# Editing a minibinder against ribosomal protein uL22c

The target is large ribosomal subunit protein uL22c from Chlorokybus atmophyticus: MTQTGKSNIEAKAFARYITMSPYKVRRIVDQIRGRSYEEALMILQFMPYRACNPVLKVLYSAAANAKHNLGLNKSELSISEVKVDQGPVMKRFQPRAQGRGYPIRKPTCHISLTVKGLK

The starting design is a 93-residue minibinder: SRRIEVLRAFAARLEALGSPQSLRLAALKREAAANPPADPARFRRQSTTFMNVAREHLNYELGIDVPFDVDDPESVERYLREADRAIARRRRQ

A model of the two together, with the target as the first chain:
Amino acid sequence: MTQTGKSNIEAKAFARYITMSPYKVRRIVDQIRGRSYEEALMILQFMPYRACNPVLKVLYSAAANAKHNLGLNKSELSISEVKVDQGPVMKRFQPRAQGRGYPIRKPTCHISLTVKGLK
Amino acid sequence: SRRIEVLRAFAARLEALGSPQSLRLAALKREAAANPPADPARFRRQSTTFMNVAREHLNYELGIDVPFDVDDPESVERYLREADRAIARRRRQ
């Protein structure tokens, strides 16, 4: 017997090197994991955090990929997986009034978001 | 405010659909209307997103493709009337 089908009801989007703490971003994505796309958009709008912006962008990208690649309407989508990985810590020098800088550490993270069809 | 009234109006149409998804979206809209953000810019962004989500969901569920401009009150009112006509047609079927 030939197995001829594969599930193509998932679409992914990524955002890498986001200059935000992975802990702050994880708290946000925990609120939308498993929700419908439409519900997730609304939930993110209740949250007043700057870290919602990259999550919104990744969510928009995943939905666009689902429509473009799979023909799925936004009303048919749910969020099946969201991962936030720690990225490299960026080091910067911040100038001071005496002309000397000091290093500052900027955390980064990577977001991976998968949507699937509700079918 | 006018945007608060529009949020409630969209919630009512979502409730008329009655599906679990429509009811969850309506509940969020009623919460937003009852507890709007104090920051006017944040309220404008939130209510704009909520109106667009409602339009897209209603268009999908009702099988219509009716646009509106969130910043044009007459456009929003026309949309709500078109949605009401579509709901009425669905109920007759």

The site centers on a target helix with acidic E38 and E39 at one end, followed by L41, M42, I43, Q45 and F46, a mostly hydrophobic stretch. The target's S36, P48 and S75 lie around the edges. The binder meets this surface with its second helix (contact residues 21 to 32) and its third (42 to 60).

Every structure and binding outcome here is computed, not measured. Each mutant is built on and compared with the reference, the best design up to that point.

## 1. V53->A

Q: The binder's V53 rests against target E38, L41 and M42. Would V53->A hurt the predicted binding?

A: Yes, it's predicted to hurt badly, and no reliable pose emerges. Alanine lacks valine's branching methyl groups, so it probably leaves a gap beside the target's hydrophobic side chains.

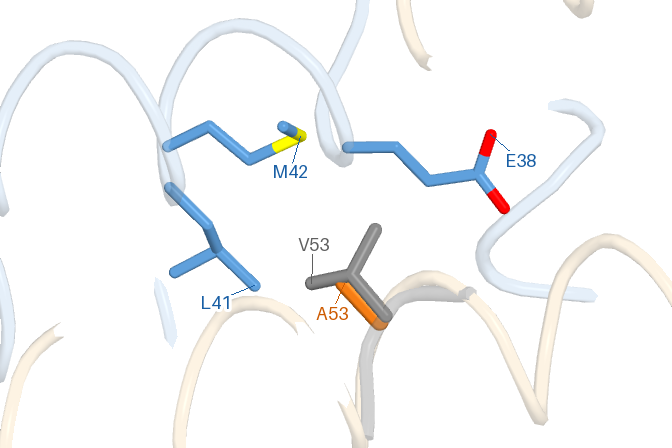
V53->A laid onto the earlier pose near target E38, L41 and M42, with the old side chain gray, the new one orange and target residues blue. Throughout, dashed lines are the polar contacts of just the one model drawn; some don't hold up in repeat predictions, and the text doesn't count them.

## 2. H57->A

Q: Binder H57 lies against target E38 and hydrogen-bonds to it. Does H57->A reduce predicted binding?

A: Yes, it reduces it sharply, leaving the binder's placement uncertain. Alanine cannot hydrogen-bond through its side chain, which suggests that the target's acid needs a polar partner here.

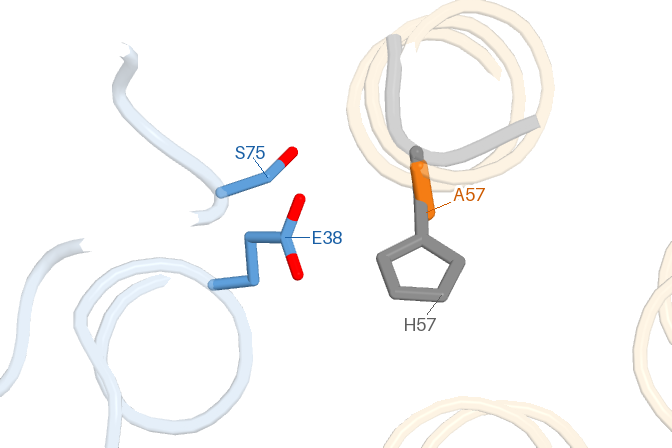
H57->A laid onto the earlier pose, with target E38 and S75.

## 3. Q46->Y

Q: Binder Q46 touches target Q45 and F46 and hydrogen-bonds to the backbone of Q45. What is the net effect of Q46->Y?

A: A net loss in predicted binding. There is no dependable pose to inspect, but a stiff ring may fit poorly where flexible glutamine reaches the backbone.

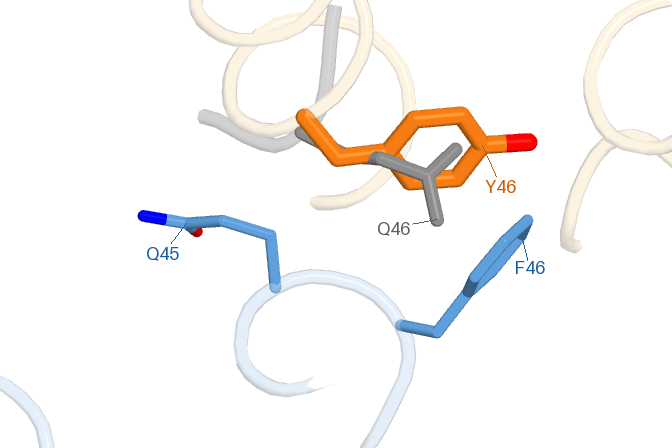
Q46->Y beside target Q45 and F46.

## 4. K29->S

Q: Binder K29 leans on target M42. Would K29->S hurt how the binder sticks in the prediction?

A: No, it should help a great deal, actually, and this mutant becomes the reference. Serine only grazes M42, so added contact does not explain the gain. Perhaps a long, charged lysine is awkward beside the hydrophobic patch, and removing it lets the helices settle.

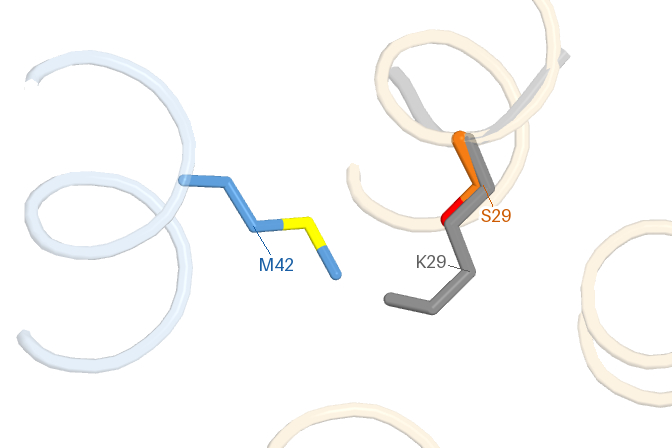
K29->S beside target M42.

## 5. T49->V/H57->R

Q: Binder T49 touches target Q45, while binder H57 contacts and hydrogen-bonds to target E38. Does T49->V/H57->R reduce predicted binding?

A: Yes, it reduces it, and the binder takes a different pose. V49 now sits against target E39, M42 and I43, and R57 hydrogen-bonds to the backbone of target F46, at the opposite end of the helix from E38. Neither edit can be blamed alone for the move.

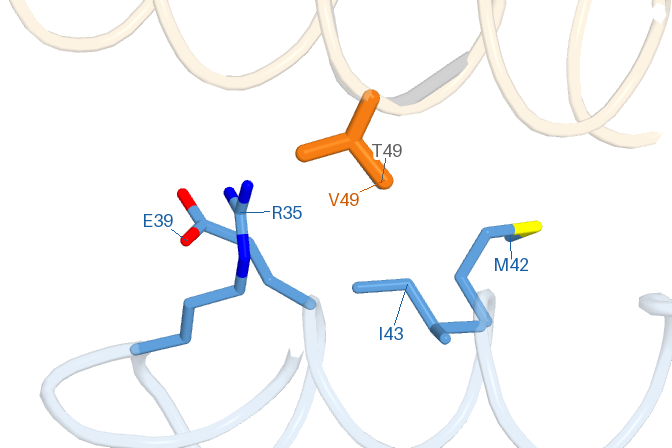
T49->V with target R35, E39, M42 and I43, the old binder laid onto the new pose.

## 6. E31->D/V53->E

Q: Binder E31 touches target F46, and binder V53 meets target E38, L41 and M42. What is the net effect of E31->D/V53->E?

A: A large net loss in predicted binding. D31 still reaches F46, but E53 keeps only L41 and brings its negative charge close to E38. That repulsion is the likeliest culprit, though the edits come together. Elsewhere, binder E56 gains a salt bridge to target K74 and binder Y60 leaves target N73.

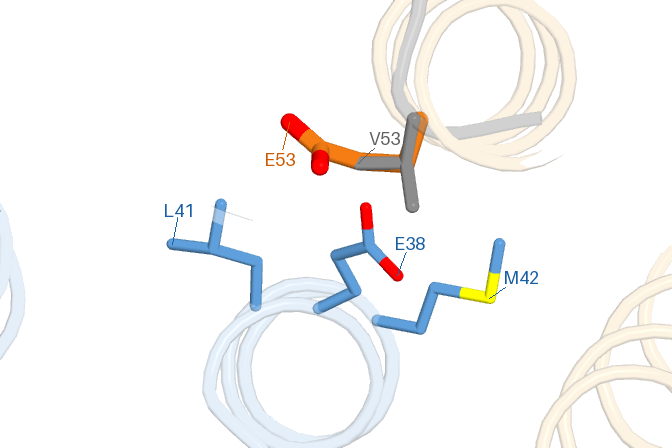
V53->E among target E38, L41 and M42.

## 7. L25->I/R42->G

Q: Binder L25 covers target E38, E39 and M42. Binder R42 touches target P48 and hydrogen-bonds to the backbone of target Q45. Would L25->I/R42->G hurt?

A: Yes, it's predicted to weaken binding. I25 misses E39, G42 makes no lasting contact, and binder Q46 slips off target Q45. A salt bridge from binder E56 to target K74 appears, but evidently does not compensate. Glycine may also loosen the binder's helix.

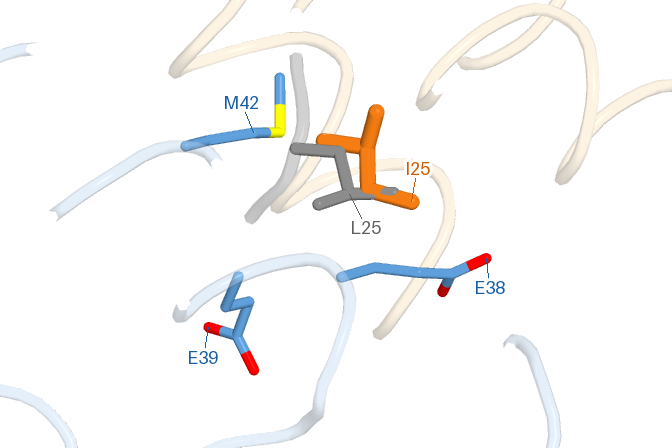
L25->I beside target E38, E39 and M42.

## 8. A32->K

Q: Binder A32 sits against target F46. Does A32->K reduce predicted binding?

A: Yes, by a wide margin, and no convincing pose remains. Alanine probably lets the helix come close to the aromatic ring, leaving little room for a long, charged side chain.

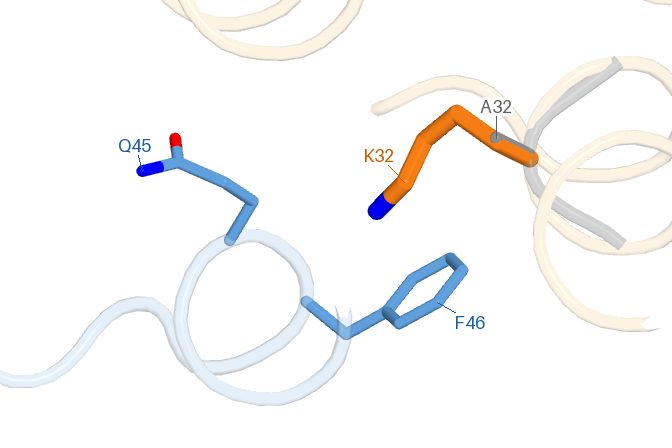
A32->K laid onto the earlier pose, with target Q45 and F46.

## 9. H57->R/Y60->T

Q: Binder H57 hydrogen-bonds to target E38. Binder Y60 lies across target N73, S75 and E76, hydrogen-bonding to E76. What is the net effect of H57->R/Y60->T?

A: A net gain in predicted binding, so both edits join K29->S in the reference. R57 forms a salt bridge with E38 and a hydrogen bond to the backbone of S75, while T60 just brushes S75. Arginine suits this acidic end, and the smaller threonine may give it room. Credit belongs to the pair, since the same arginine accompanies a loss in mutant 5.

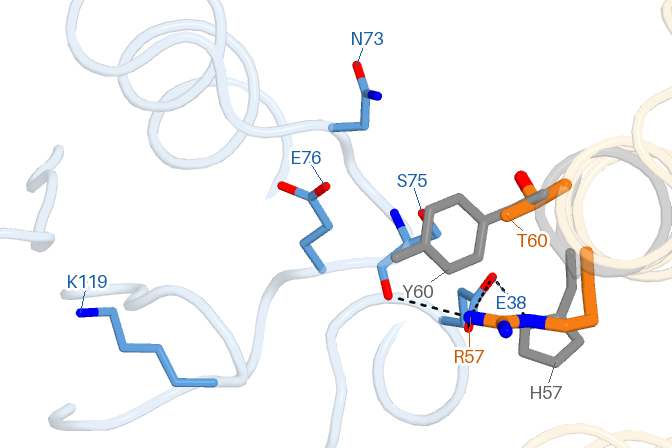
H57->R/Y60->T with target E38, N73, S75, E76 and K119.

## 10. F50->Y/V53->G

Q: Binder F50 nestles against target M42, Q45 and F46, and binder V53 against target E38, L41 and M42. Would F50->Y/V53->G hurt?

A: Yes, it's predicted to hurt severely, with no trustworthy pose. Given the result with alanine at 53, glycine could be enough to explain this, so we learn little about tyrosine at 50.

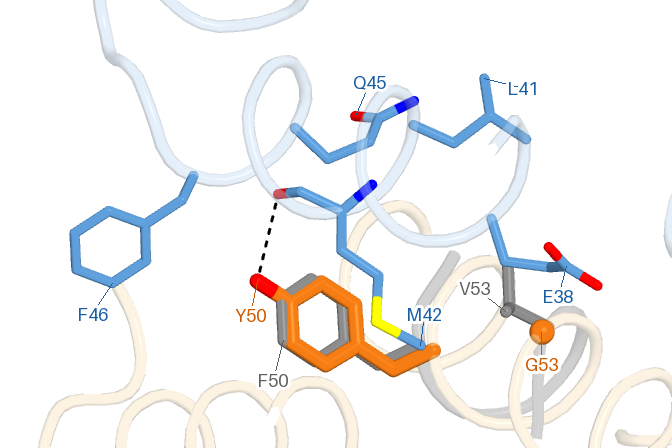
F50->Y/V53->G with target E38, L41, M42, Q45 and F46.

## 11. F50->L

Q: Binder F50 presses its ring against target M42, Q45 and F46. Does F50->L alone reduce predicted binding?

A: Yes, it reduces it greatly, and the binder cannot be placed with confidence. Leucine is hydrophobic too, so shape seems to matter: a flat ring probably fits against the methionine and phenylalanine better than a branched chain.

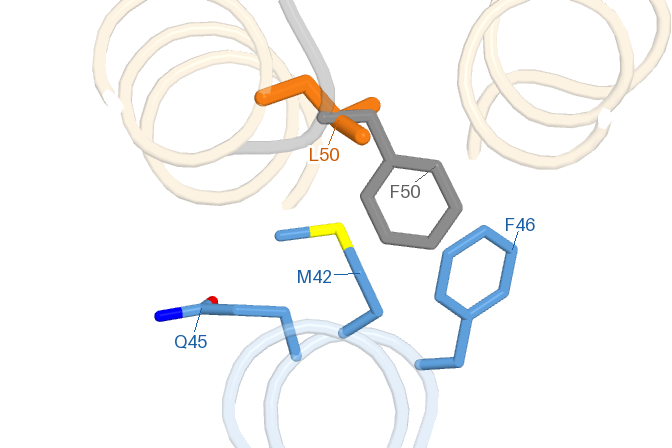
F50->L beside target M42, Q45 and F46.

## 12. T49->Y

Q: In the current reference, binder T49 touches target L41 and Q45. What is the net effect of T49->Y?

A: A large net loss in predicted binding. Tyrosine keeps both neighbors and adds a hydrogen bond to the target's Y60, while binder Q46 gains contact with target F46. These contacts do not explain the loss, though the ring may be hard to accommodate.

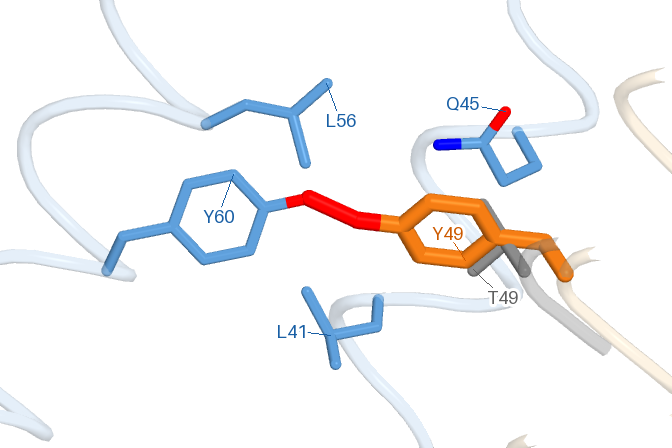
T49->Y with target L41, Q45, L56 and Y60.

## 13. L28->F

Q: Binder L28 spans target E39, M42, I43 and F46. Would L28->F hurt the predicted binding?

A: No, likely no real effect, and the reference keeps its leucine. Phenylalanine meets the same residues, and binder T49 picks up a hydrogen bond to target Q45. This broad patch appears to accept either hydrophobic shape.

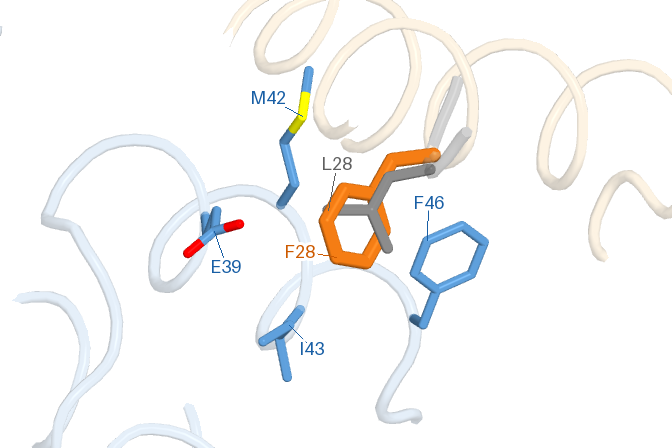
L28->F against target E39, M42, I43 and F46.

## 14. R24->P/A32->I

Q: Binder R24 lies along target E39 and forms a salt bridge with it, and binder A32 touches target F46. Does R24->P/A32->I reduce predicted binding?

A: Yes, it reduces it steeply. Both new residues keep their neighbors, but the salt bridge is gone. Binder Q21 also loses its hydrogen bonds to target S36 and E38, and binder L28 leaves F46. Proline may distort the helix, and isoleucine may wedge it away from the target.

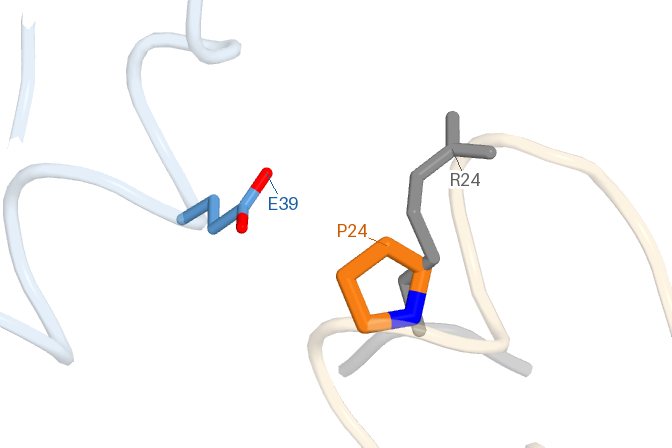
R24->P beside target E39.

## 15. E31->S/F50->L

Q: Binder E31 touches target F46, and binder F50 meets target M42, Q45 and F46. What is the net effect of E31->S/F50->L?

A: A large net loss in predicted binding, with no clear pose. F50->L does much the same alone, so all we can say of serine at 31 is that it brings no rescue.

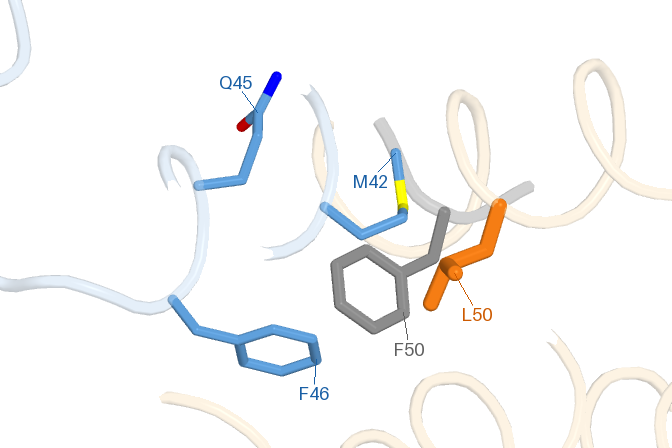
F50->L with target M42, Q45 and F46.

## 16. R24->Y

Q: Binder R24 pairs its positive charge with target E39. Would R24->Y hurt?

A: Yes, it's predicted to hurt a lot. Tyrosine still lies against E39 but cannot form the salt bridge. With no second edit involved, this is good evidence that the charge matters here.

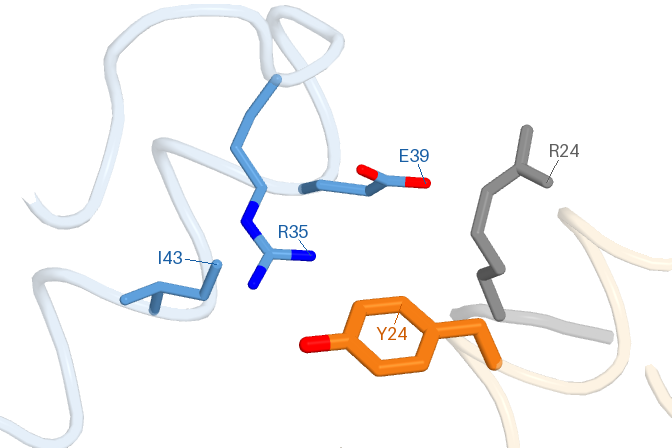
R24->Y with target R35, E39 and I43.

## 17. A32->Y/F50->Q

Q: Binder A32 and F50 both touch target F46, and F50 also meets target M42 and Q45. Does A32->Y/F50->Q reduce predicted binding?

A: Yes, it reduces it heavily. Y32 stays on F46, while Q50 retains only M42, hydrogen-bonding to its backbone. Binder Q46 gains a hydrogen bond to the backbone of target Q45, but binder R42 loses its bonds to the backbone of Q45 and F46. Crowding at 32 and the missing ring at 50 could each contribute.

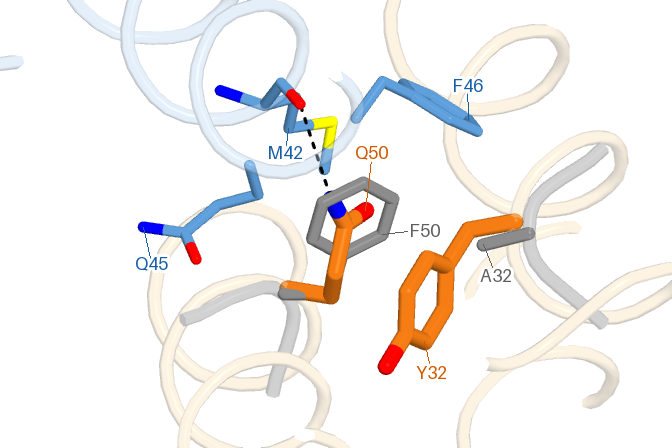
A32->Y/F50->Q with target M42, Q45 and F46.

## 18. R24->Y/T60->R

Q: Binder R24 has its salt bridge to target E39, and binder T60 skims target S75. What is the net effect of R24->Y/T60->R?

A: A large net loss in predicted binding. Y24 again touches E39 without a charge. R60 hydrogen-bonds to S75 and forms a salt bridge with target E76, but binder R57 loses its bond to the S75 backbone. The new charge pair at the edge apparently cannot replace the one at E39.

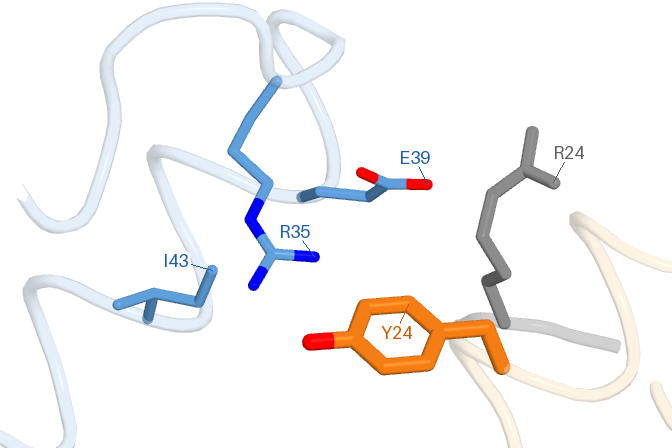
R24->Y near target R35, E39 and I43.

## 19. Q21->R/F50->H

Q: Binder Q21 hydrogen-bonds to target S36 and E38, and binder F50 meets target M42, Q45 and F46. Would Q21->R/F50->H hurt the predicted binding?

A: No, likely no real effect, and the reference stands. R21 forms salt bridges with target E38 and E76 and hydrogen-bonds to the backbone of target S75. H50 stays against M42 and F46 and hydrogen-bonds to the M42 backbone, while binder Q46 gains contact with target F46. Histidine's flat ring may stand in for phenylalanine, or a gain at 21 may hide a cost at 50.

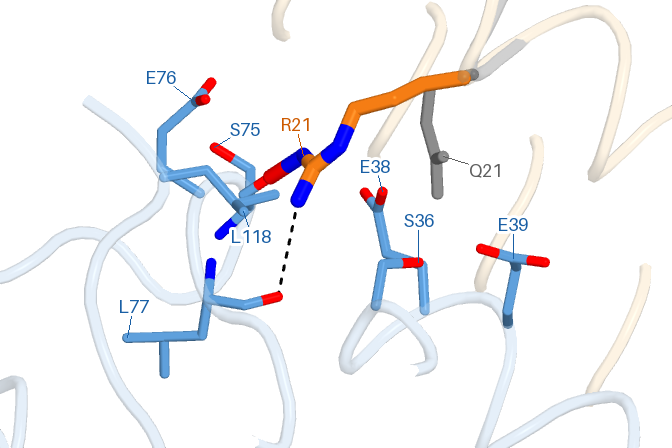
Q21->R with target S36, E38, E39, S75, E76, L77 and L118.

## What this target wants

The best design is mutant 9, which carries K29->S/H57->R/Y60->T. It has a confidently modelled interface and is predicted to bind far better than the start.

Its sequence is: SRRIEVLRAFAARLEALGSPQSLRLAALSREAAANPPADPARFRRQSTTFMNVARERLNTELGIDVPFDVDDPESVERYLREADRAIARRRRQ

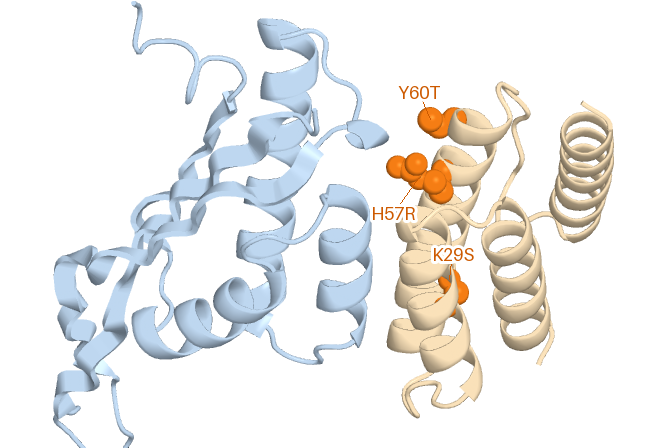
The final complex, with the target pale blue, the binder pale orange and the side chains changed from the start as orange spheres.

The predictions favor a closely fitted hydrophobic center over target L41, M42 and F46. On the binder, that means valine at 53, a flat ring at 50 (phenylalanine is best supported), and leucine or phenylalanine at 28, with L25 alongside. Small side chains are favored around this center: serine at 29, alanine at 32 and threonine at 49.

At the acidic end, they favor positive or hydrogen-bonding partners. Binder R24 pairs with target E39, and binder R57, with threonine at 60, pairs with target E38, which binder Q21 also hydrogen-bonds. At the other end, binder R42 holds the backbone of target Q45 and F46, and binder Q46 rests against Q45.

They argue against shrinking binder position 53 or making it acidic, removing the charge at 24, and placing alanine at 57, leucine at 50, tyrosine at 46 or 49, or bulk at 32. Extra contacts are no guarantee: the largest predicted gain comes from shortening a lysine until it hardly meets the target.